Nanobody design against an Acidobacteriota RING-type domain-containing protein

Target, a RING-type domain-containing protein from Acidobacteriota: MRNTRTTRRPLLREREKQRQRTQLTGPRIRCPLCEWRPSAEDLWGCLCGHAWHTFDTGGICPSCLHQWKVTQCHSCNGWPAHSDWYEY

Starting nanobody binder, numbered sequentially along the chain: QVQLVESGGGLVQAGGSLRLSCTASGRTLSNYAVAWFRQAPGKERDRVSAILVALGITWYHDSVKGRFTISRDNAKNTVYLQMNSLKPEDTAVYYCAAWNLPRSSRSALYDYWGQGTQVTVSS

Predicted complex (target, then binder):
Amino acid sequence: MRNTRTTRRPLLREREKQRQRTQLTGPRIRCPLCEWRPSAEDLWGCLCGHAWHTFDTGGICPSCLHQWKVTQCHSCNGWPAHSDWYEY
Amino acid sequence: QVQLVESGGGLVQAGGSLRLSCTASGRTLSNYAVAWFRQAPGKERDRVSAILVALGITWYHDSVKGRFTISRDNAKNTVYLQMNSLKPEDTAVYYCAAWNLPRSSRSALYDYWGQGTQVTVSS
């Protein structure tokens, strides 16, 4: 295995400053009305009959390609705009 | 719970029109999606159209686009299917069904079904 040398120490102290350290987390996903947070197992149904985790696709049904611009909260039953679920 | 009653079926000549109604009792349909299905003898049950009642968002199977219109009247707790330019191939028993979309991952996809109404289109 043609692998790393022990000289990595000098490189690490300088190049660590350029790594994407501040980008460790993506947006927080929660209902903008009540703060409910979806789990990975939660599913939403499209009117075409397909069910999927809507945040995997940004609200697009992968079966019929309909862009869902609103997303129902499973906790408060509101229909806030899908884009409002993402807190950066 | 929710009881769904369809009405408006009947015999009509090709090119004609019918309007089906699906009226709910027990609970408002405001938290539900409502779909129309149809089943002809010897055929699988097909999804025809659906509406998200709270928002009026609709869906149509390609075979009925441009001919059928789904709508709602929240004051009457009723969903309609306006069927225009009817063809003999539209002959079937039509059912309305309702479900709560946030729980559509359950194996029983529809919480409530009507008993069906016959639509017969003669040539």

All structures and outcomes here are predictions from a structural model, not measurements.

Q: Does changing the binder's asparagine 100 to threonine sacrifice binding strength?

A: No, predicted strength improves, and this design becomes the current lead. Neither residue at this CDR3 position makes steady contact with the target, so any benefit is probably indirect, perhaps through the loop's shape.

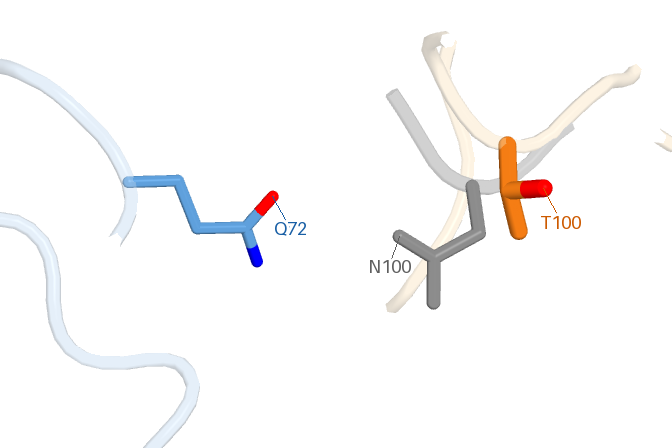
Asparagine 100 to threonine near target Gln72, with the old side chain gray, the new one orange and the target blue. These views use one predicted model apiece and draw its polar contacts as dashes; the text counts only contacts that most of the models share.

Q: Is serine 104 to threonine an upgrade over the current lead?

A: No, it's a predicted downgrade. In CDR3, Ser104 brushes the target's Glu41, Asp42 and Leu43, while threonine finds no steady contact. The extra methyl group appears to offer nothing here on its own.

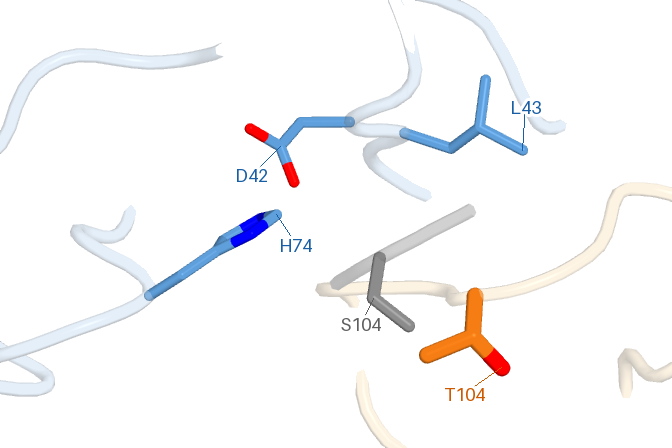
Serine 104 to threonine, with target Asp42, Leu43 and His74.

Q: I'm deciding whether to order the design with isoleucine 51 to tyrosine and leucine 101 to phenylalanine. Does it bind better or worse than the current lead?

A: Far worse, the model predicts. CDR2 position 51 only grazes target Leu47 either way. In CDR3, Phe101 keeps leucine's contact with target Gly45, reaches Trp68 and Trp79, and hydrogen-bonds through its backbone to Gln72. However, binder Arg103 loses its backbone bond with target Leu43. One or both rings may displace the loop.

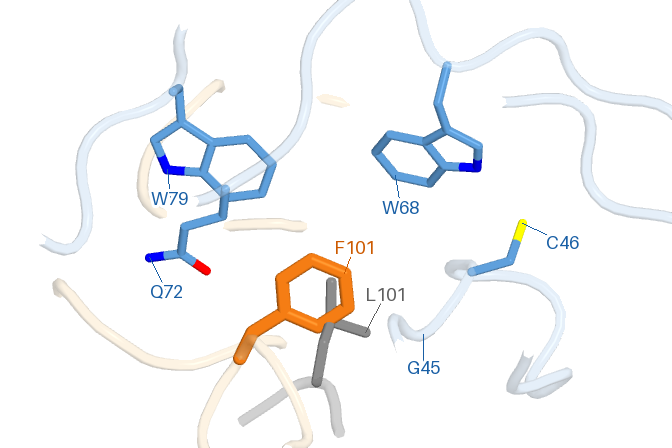
Leucine 101 to phenylalanine, with target Gly45, Trp68, Gln72 and Trp79.

Q: Would you keep the design with serine 105 to aspartate, or drop it?

A: Drop it; predicted binding suffers. Ser105 in CDR3 shares a backbone hydrogen bond with target Glu41, whereas aspartate merely skims Leu43. Its negative charge may be unwelcome near the target's acidic Glu41 and Asp42.

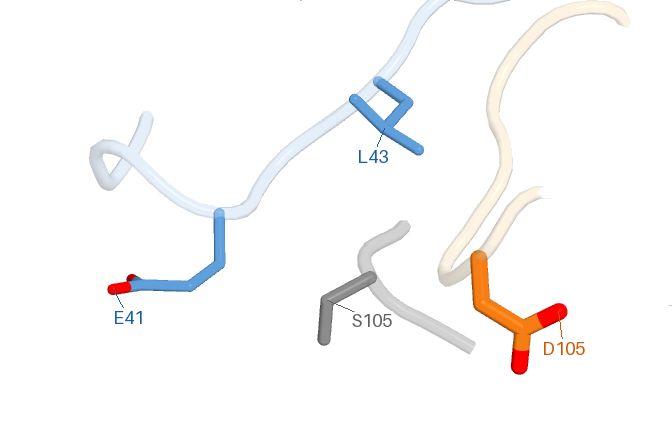
Serine 105 to aspartate, with target Glu41 and Leu43.

Q: Does arginine 103 to tyrosine cost binding strength?

A: Yes, predicted strength falls. Arg103 hydrogen-bonds through its backbone to target Leu43 and His74, rests against His74 and also bonds to Asn77. Tyrosine trades all this for contact with Gly45, and the binder shifts. Arginine's flexible, polar side chain probably helps seat CDR3.

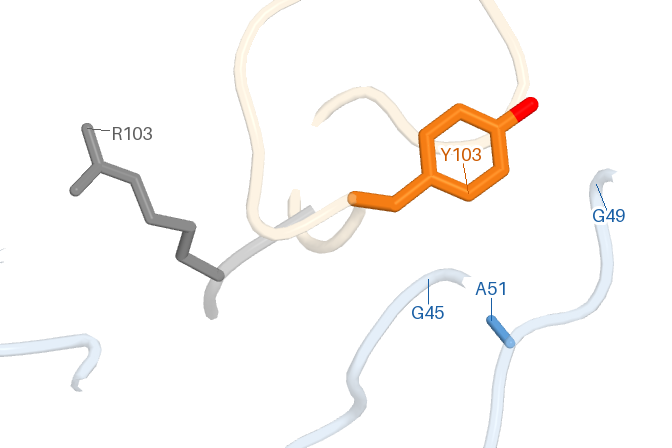
Arginine 103 to tyrosine, with target Gly45, Gly49 and Ala51 and the old binder overlaid on the new pose.

Q: Is the combination of proline 102 to leucine, serine 104 to threonine and leucine 109 to arginine an upgrade?

A: Yes, it's a predicted upgrade, and all three CDR3 substitutions enter the current lead. Pro102 lay against target Gly45, while leucine nestles against Gln72, Cys73 and His74. Thr104 only brushes Leu43, and position 109 has no steady contact either way. Binder Leu101 also gains target Leu47, and Arg103 bonds to the backbone of target Gly49. Leucine's longer reach is a plausible cause, especially as Thr104 did worse alone, but its effect isn't isolated.

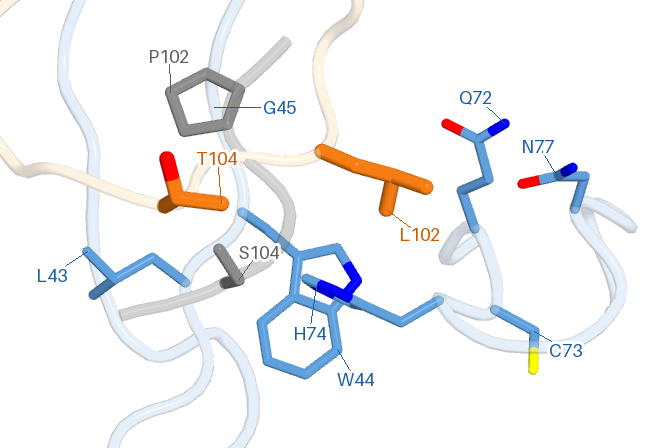
Proline 102 to leucine and serine 104 to threonine, with target Leu43, Gly45, Gln72, Cys73 and His74.

Q: If I order alanine 33 to glutamate, should I expect better or worse binding than the current lead?

A: Far worse, by prediction. Ala33 in CDR1 lightly touches target Leu47. With glutamate, the model cannot place the binder reliably, so the new contacts are unknown. A larger, charged group may be hard to fit beside that hydrophobic residue.

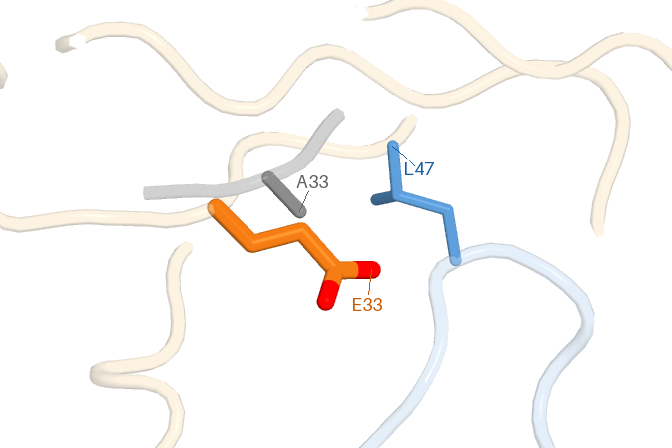
Alanine 33 to glutamate, with target Leu47.

Q: Would you keep or drop a design with leucine 102 to tryptophan, arginine 103 to phenylalanine and serine 105 to asparagine?

A: Drop it; computed binding declines. Trp102 holds target Gln72 and His74 but loses Cys73. Phe103 retains arginine's contacts with Leu43 and Ala51 but cannot supply its side-chain bond to Gly49. Asn105 leans on Glu41, where serine grazed Leu43 and Ala51. Binder Leu101 gains target Trp79, while Arg106 lets go of target Leu43 and Ala51. The lost hydrogen bonds may matter, though no single substitution can be blamed.

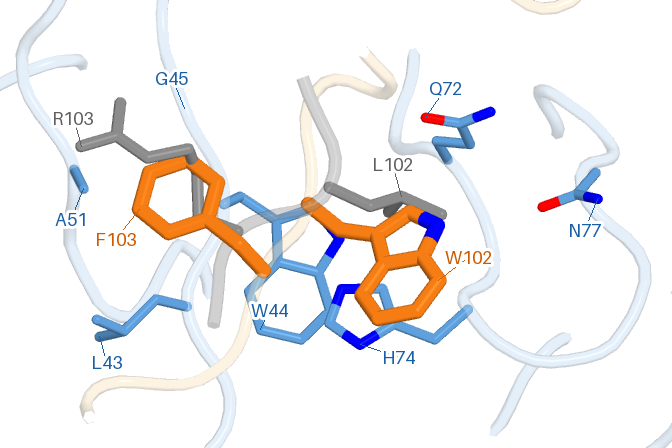
Arginine 103 to phenylalanine and leucine 102 to tryptophan, with target Leu43, Ala51, Gln72 and His74.

Q: Do isoleucine 57 to phenylalanine and leucine 102 to tyrosine sacrifice binding strength?

A: Yes, a great deal of predicted strength is lost. In CDR2, Phe57 keeps target Trp68 but swaps Leu47 for Val70. Tyr102 retains only His74, losing Gln72 and Cys73. Binder Leu101 also moves from target Leu47 to Trp79. Rigid rings may fit these spots less well than branched side chains.

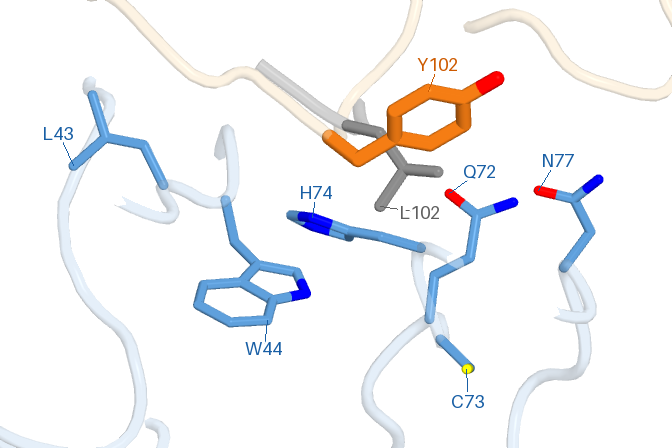
Leucine 102 to tyrosine, with target Gln72, Cys73 and His74.

Q: Does pairing serine 30 to asparagine with aspartate 111 to tyrosine upgrade the current lead?

A: Yes, predicted binding improves, and both are carried forward. Neither position 30 in CDR1 nor 111 in CDR3 contacts the target steadily, before or after, so the effect seems indirect. The backbones of binder Arg103 and Ser105 now bond to target His74 and Glu41 respectively, and Arg106 forms a salt bridge with Glu41. These polar gains may outweigh binder Leu101 leaving target Leu47 and Trp68, and Leu102 leaving target Cys73.

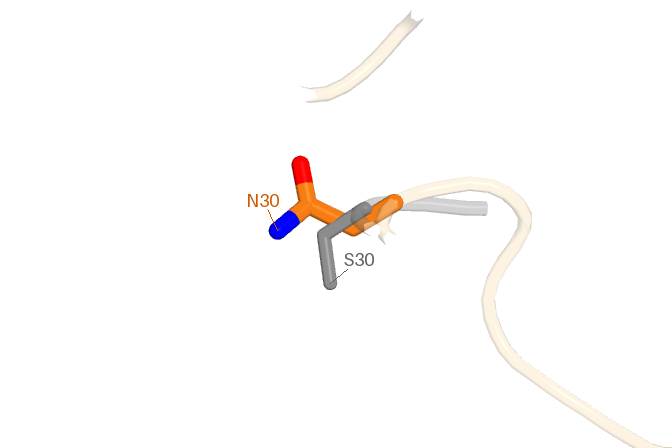
Serine 30 to asparagine, with no target residue close enough to show.

Q: I'm considering ordering leucine 102 to isoleucine. Does it bind better or worse than the current lead?

A: Neither; it's predicted to be about the same, so leucine stays. Isoleucine keeps target Gln72 and His74 but misses Trp44. Binder Arg103 gains contact with target Leu43 and loses its bond to His74. The site seems to accept either branched hydrophobic shape.

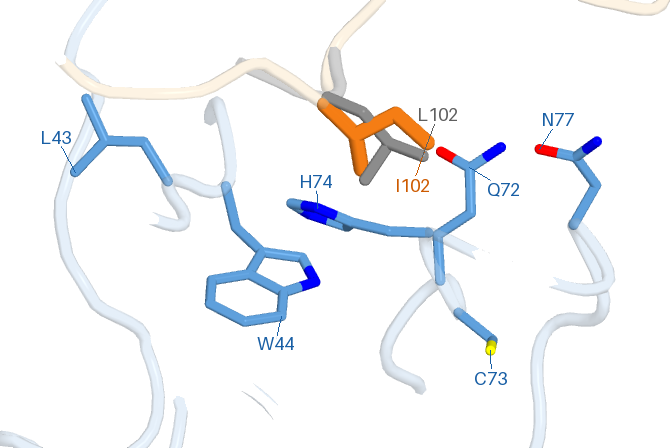
Leucine 102 to isoleucine, with target Trp44, Gln72 and His74.

Q: Would you keep the design with leucine 101 to phenylalanine, arginine 106 to leucine and arginine 109 to histidine?

A: Drop it; modelled binding suffers. Phe101 spreads from target Gly45 onto Leu47, Trp68 and Trp79, but loses leucine's backbone bond with Gly45. Leu106 cannot form the salt bridge to Glu41, and His109 lacks the bond arginine makes to the Gly49 backbone in the current lead. The backbone pairings of binder Arg103 with target Leu43 and Ser105 with target Glu41 vanish too. Extra hydrophobic contact apparently fails to replace this polar network.

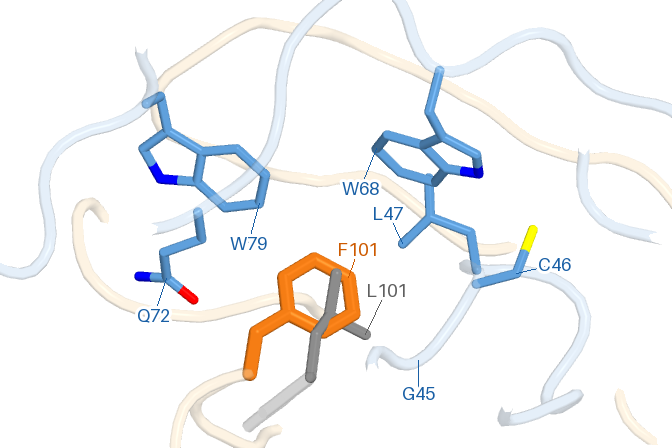
Leucine 101 to phenylalanine, with target Gly45, Leu47, Trp68 and Trp79.

Q: Is binding strength sacrificed by leucine 55 to tyrosine, arginine 103 to serine and threonine 104 to valine?

A: Yes, predicted strength drops sharply. Tyr55 in CDR2 lies against target Trp79, as leucine did. Ser103 loses the backbone bonds to Leu43 and His74, and Val104 loses threonine's light touch on Glu41, Asp42 and Leu43. Binder Leu101 also leaves target Gly45. The loosening of CDR3 probably outweighs new contacts from binder Ile57 to target Trp68 and Trp59 to target Cys64.

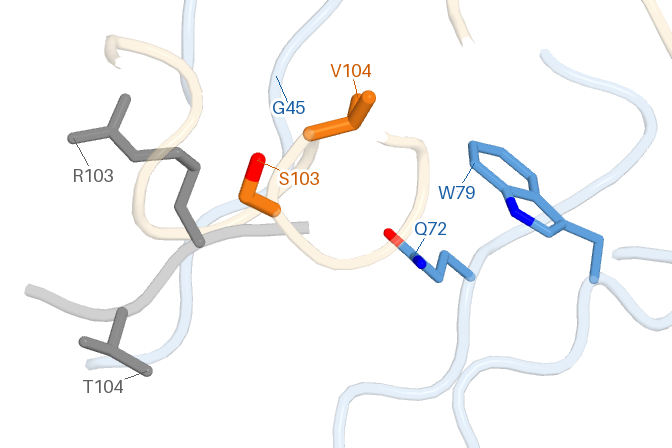
Arginine 103 to serine and threonine 104 to valine, with target Gly45, Gln72 and Trp79 and the old binder overlaid on the new pose.

Q: Is threonine 58 to serine, with leucine 101 to asparagine and serine 105 to isoleucine, an upgrade?

A: No, the model rates it a downgrade. CDR2 position 58 grazes target Leu47 either way. Asn101 gives up Gly45 and only skims Gln72 and Asn77, while Ile105 exchanges the backbone bond with Glu41 for contact with Gly45 and Gly49. The pose changes, and binder Leu102 leaves target Gln72 and His74 for Gly45 and Trp79. This suggests CDR3 has slipped along the target.

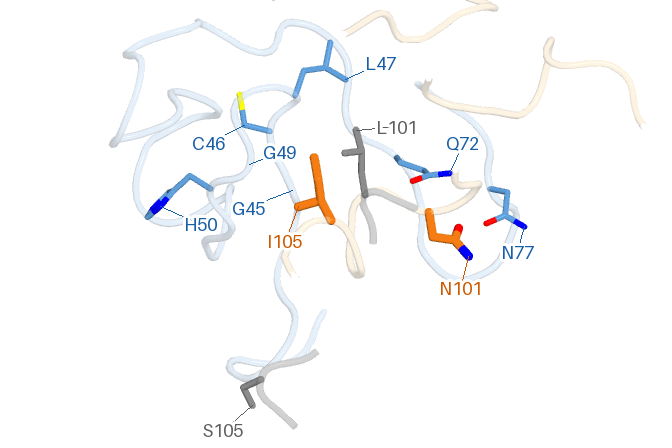
Leucine 101 to asparagine and serine 105 to isoleucine, with target Gly45, Gly49, Gln72 and Asn77.

Q: Before I order leucine 55 to serine, does it bind better or worse than the current lead?

A: Worse; predicted binding falls steeply. Leucine rests on target Trp79, but small, polar serine makes no steady contact, and binder Leu52 loses target Trp68 as well. This lone substitution suggests that hydrophobic cover over these tryptophans matters greatly.

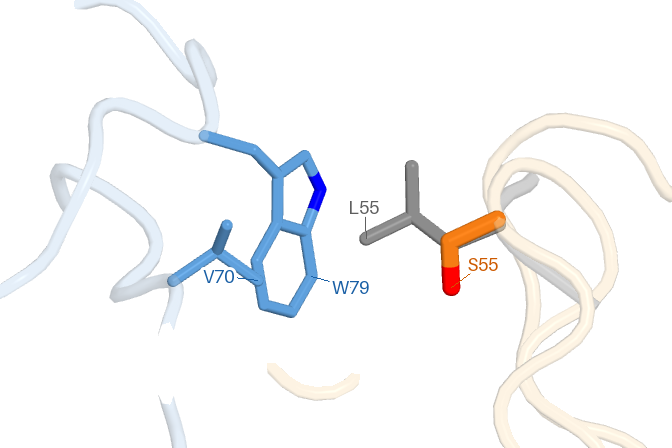
Leucine 55 to serine, with target Val70 and Trp79.

Q: Would you keep or drop leucine 52 to methionine, leucine 102 to proline and threonine 104 to serine?

A: Drop them; expected binding suffers badly. Met52 in CDR2 preserves the contacts with target Leu47, Trp68 and Trp79. Pro102 keeps Gln72 but loses Trp44 and His74, and Ser104 has no steady contact. Binder Leu101 and Arg103 lose their backbone bonds with target Gly45 and Leu43, and framework Arg47 loses its bond to target Leu47. Proline's constrained backbone is a plausible, unisolated cause.

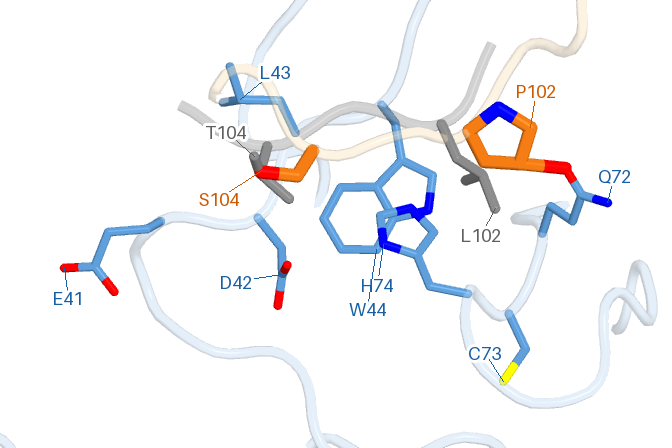
Leucine 102 to proline and threonine 104 to serine, with target Leu43, Trp44, Gln72 and His74.

Q: Do alanine 50 to arginine and leucine 55 to proline cost binding strength?

A: Yes, the predicted loss is large. In CDR2, Arg50 keeps alanine's contact with target Leu47 and adds a bond to its backbone, and Pro55 still meets Trp79. Binder Asn31 gains target Asn77, but framework Arg47 loses its hold on target Leu47 and Cys48. The new arginine may crowd out the existing one, or proline may distort CDR2.

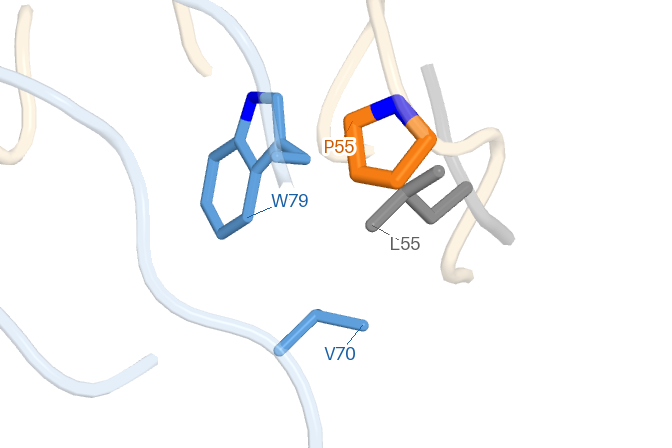
Leucine 55 to proline, with target Val70 and Trp79.

Q: Is leucine 52 to methionine, with threonine 100 to glycine and leucine 102 to proline, an upgrade?

A: No, it's a large predicted downgrade. Met52 again matches leucine's contacts, and Gly100, like threonine, has no steady ones. Pro102 loses target Trp44 and His74 and hardly reaches Gln72. Binder Leu101 trades target Gly45 for Trp79, and Arg47 loses its bond to target Leu47. CDR3 again seems unseated, but both designs that restore proline also carry Met52, so their effects can't be separated.

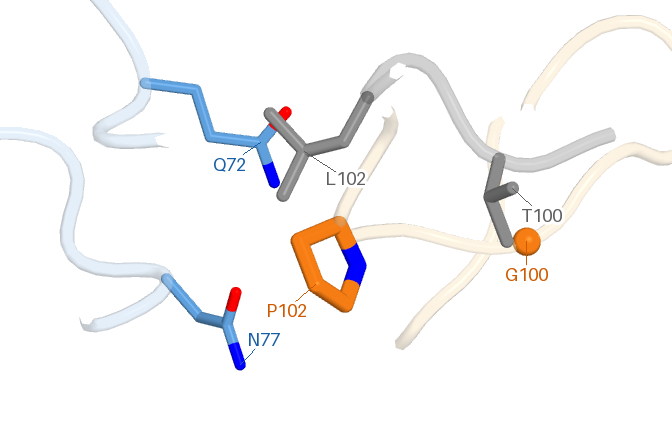
Leucine 102 to proline and threonine 100 to glycine, with target Gln72 and Asn77 and the old binder overlaid on the new pose.

Q: Suppose I order tryptophan 59 to leucine with leucine 101 to methionine. Is binding better or worse than the current lead's?

A: Worse; predicted binding drops. Leu59 in CDR2 still meets target Leu47 and Cys48. Met101 keeps the hold on Gly45 and adds Cys46 and Trp68, while binder Arg103 loses its bond to target His74. The contacts explain little, though leucine may cover less surface than tryptophan.

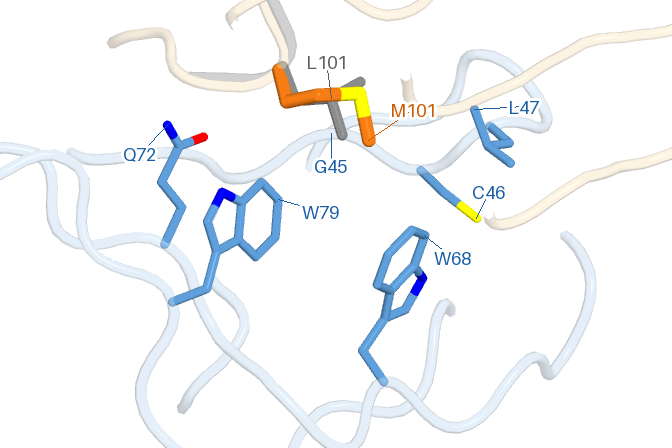
Leucine 101 to methionine, with target Gly45, Cys46 and Trp68.

Q: Which design comes out best overall?

A: The one carrying serine 30 to asparagine, asparagine 100 to threonine, proline 102 to leucine, serine 104 to threonine, leucine 109 to arginine and aspartate 111 to tyrosine. It is predicted to bind far better than the start, with a confidently modelled interface.

Its sequence is: QVQLVESGGGLVQAGGSLRLSCTASGRTLNNYAVAWFRQAPGKERDRVSAILVALGITWYHDSVKGRFTISRDNAKNTVYLQMNSLKPEDTAVYYCAAWTLLRTSRSARYYYWGQGTQVTVSS

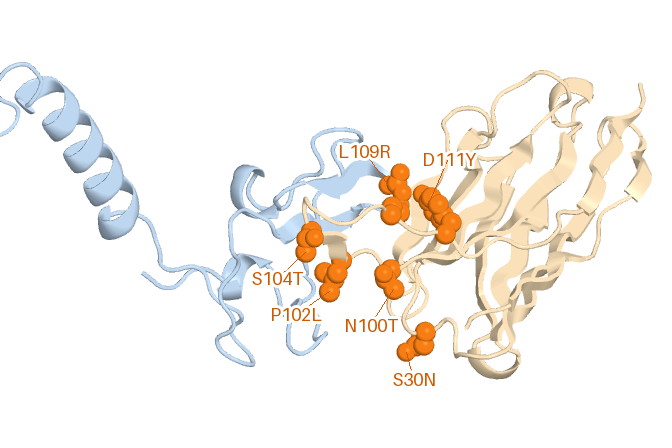
The whole final complex, with the target pale blue, the binder pale orange and side chains that differ from the start as orange spheres.

Q: What does this target want from a binder?

A: The predictions favor hydrophobic cover over the target's Leu47, Cys48, Trp68 and Trp79. The binder supplies it with Ala50, Leu52, Leu55, Ile57 and Trp59, while framework Arg47 bonds to the backbone of target Leu47 and Cys48.

They also favor a CDR3 held by backbone hydrogen bonds, from binder Leu101 to target Gly45, Arg103 to target Leu43 and His74, and Ser105 to target Glu41. Binder position 102 suits leucine or isoleucine against target Gln72 and His74. Arginines at 106 and 109 reach the target's Glu41 side chain and Gly49 backbone. Thr100, and Asn30 with Tyr111, appear to help without steady contact.

On the binder, the predictions argue against glutamate at 33, serine at 55, tyrosine at 103 and aspartate at 105. Aromatic rings at 101 or 102 and a return to proline at 102 also look unfavorable, though these appear only alongside other substitutions. Added contacts tend not to pay when they cost CDR3 its backbone bonds.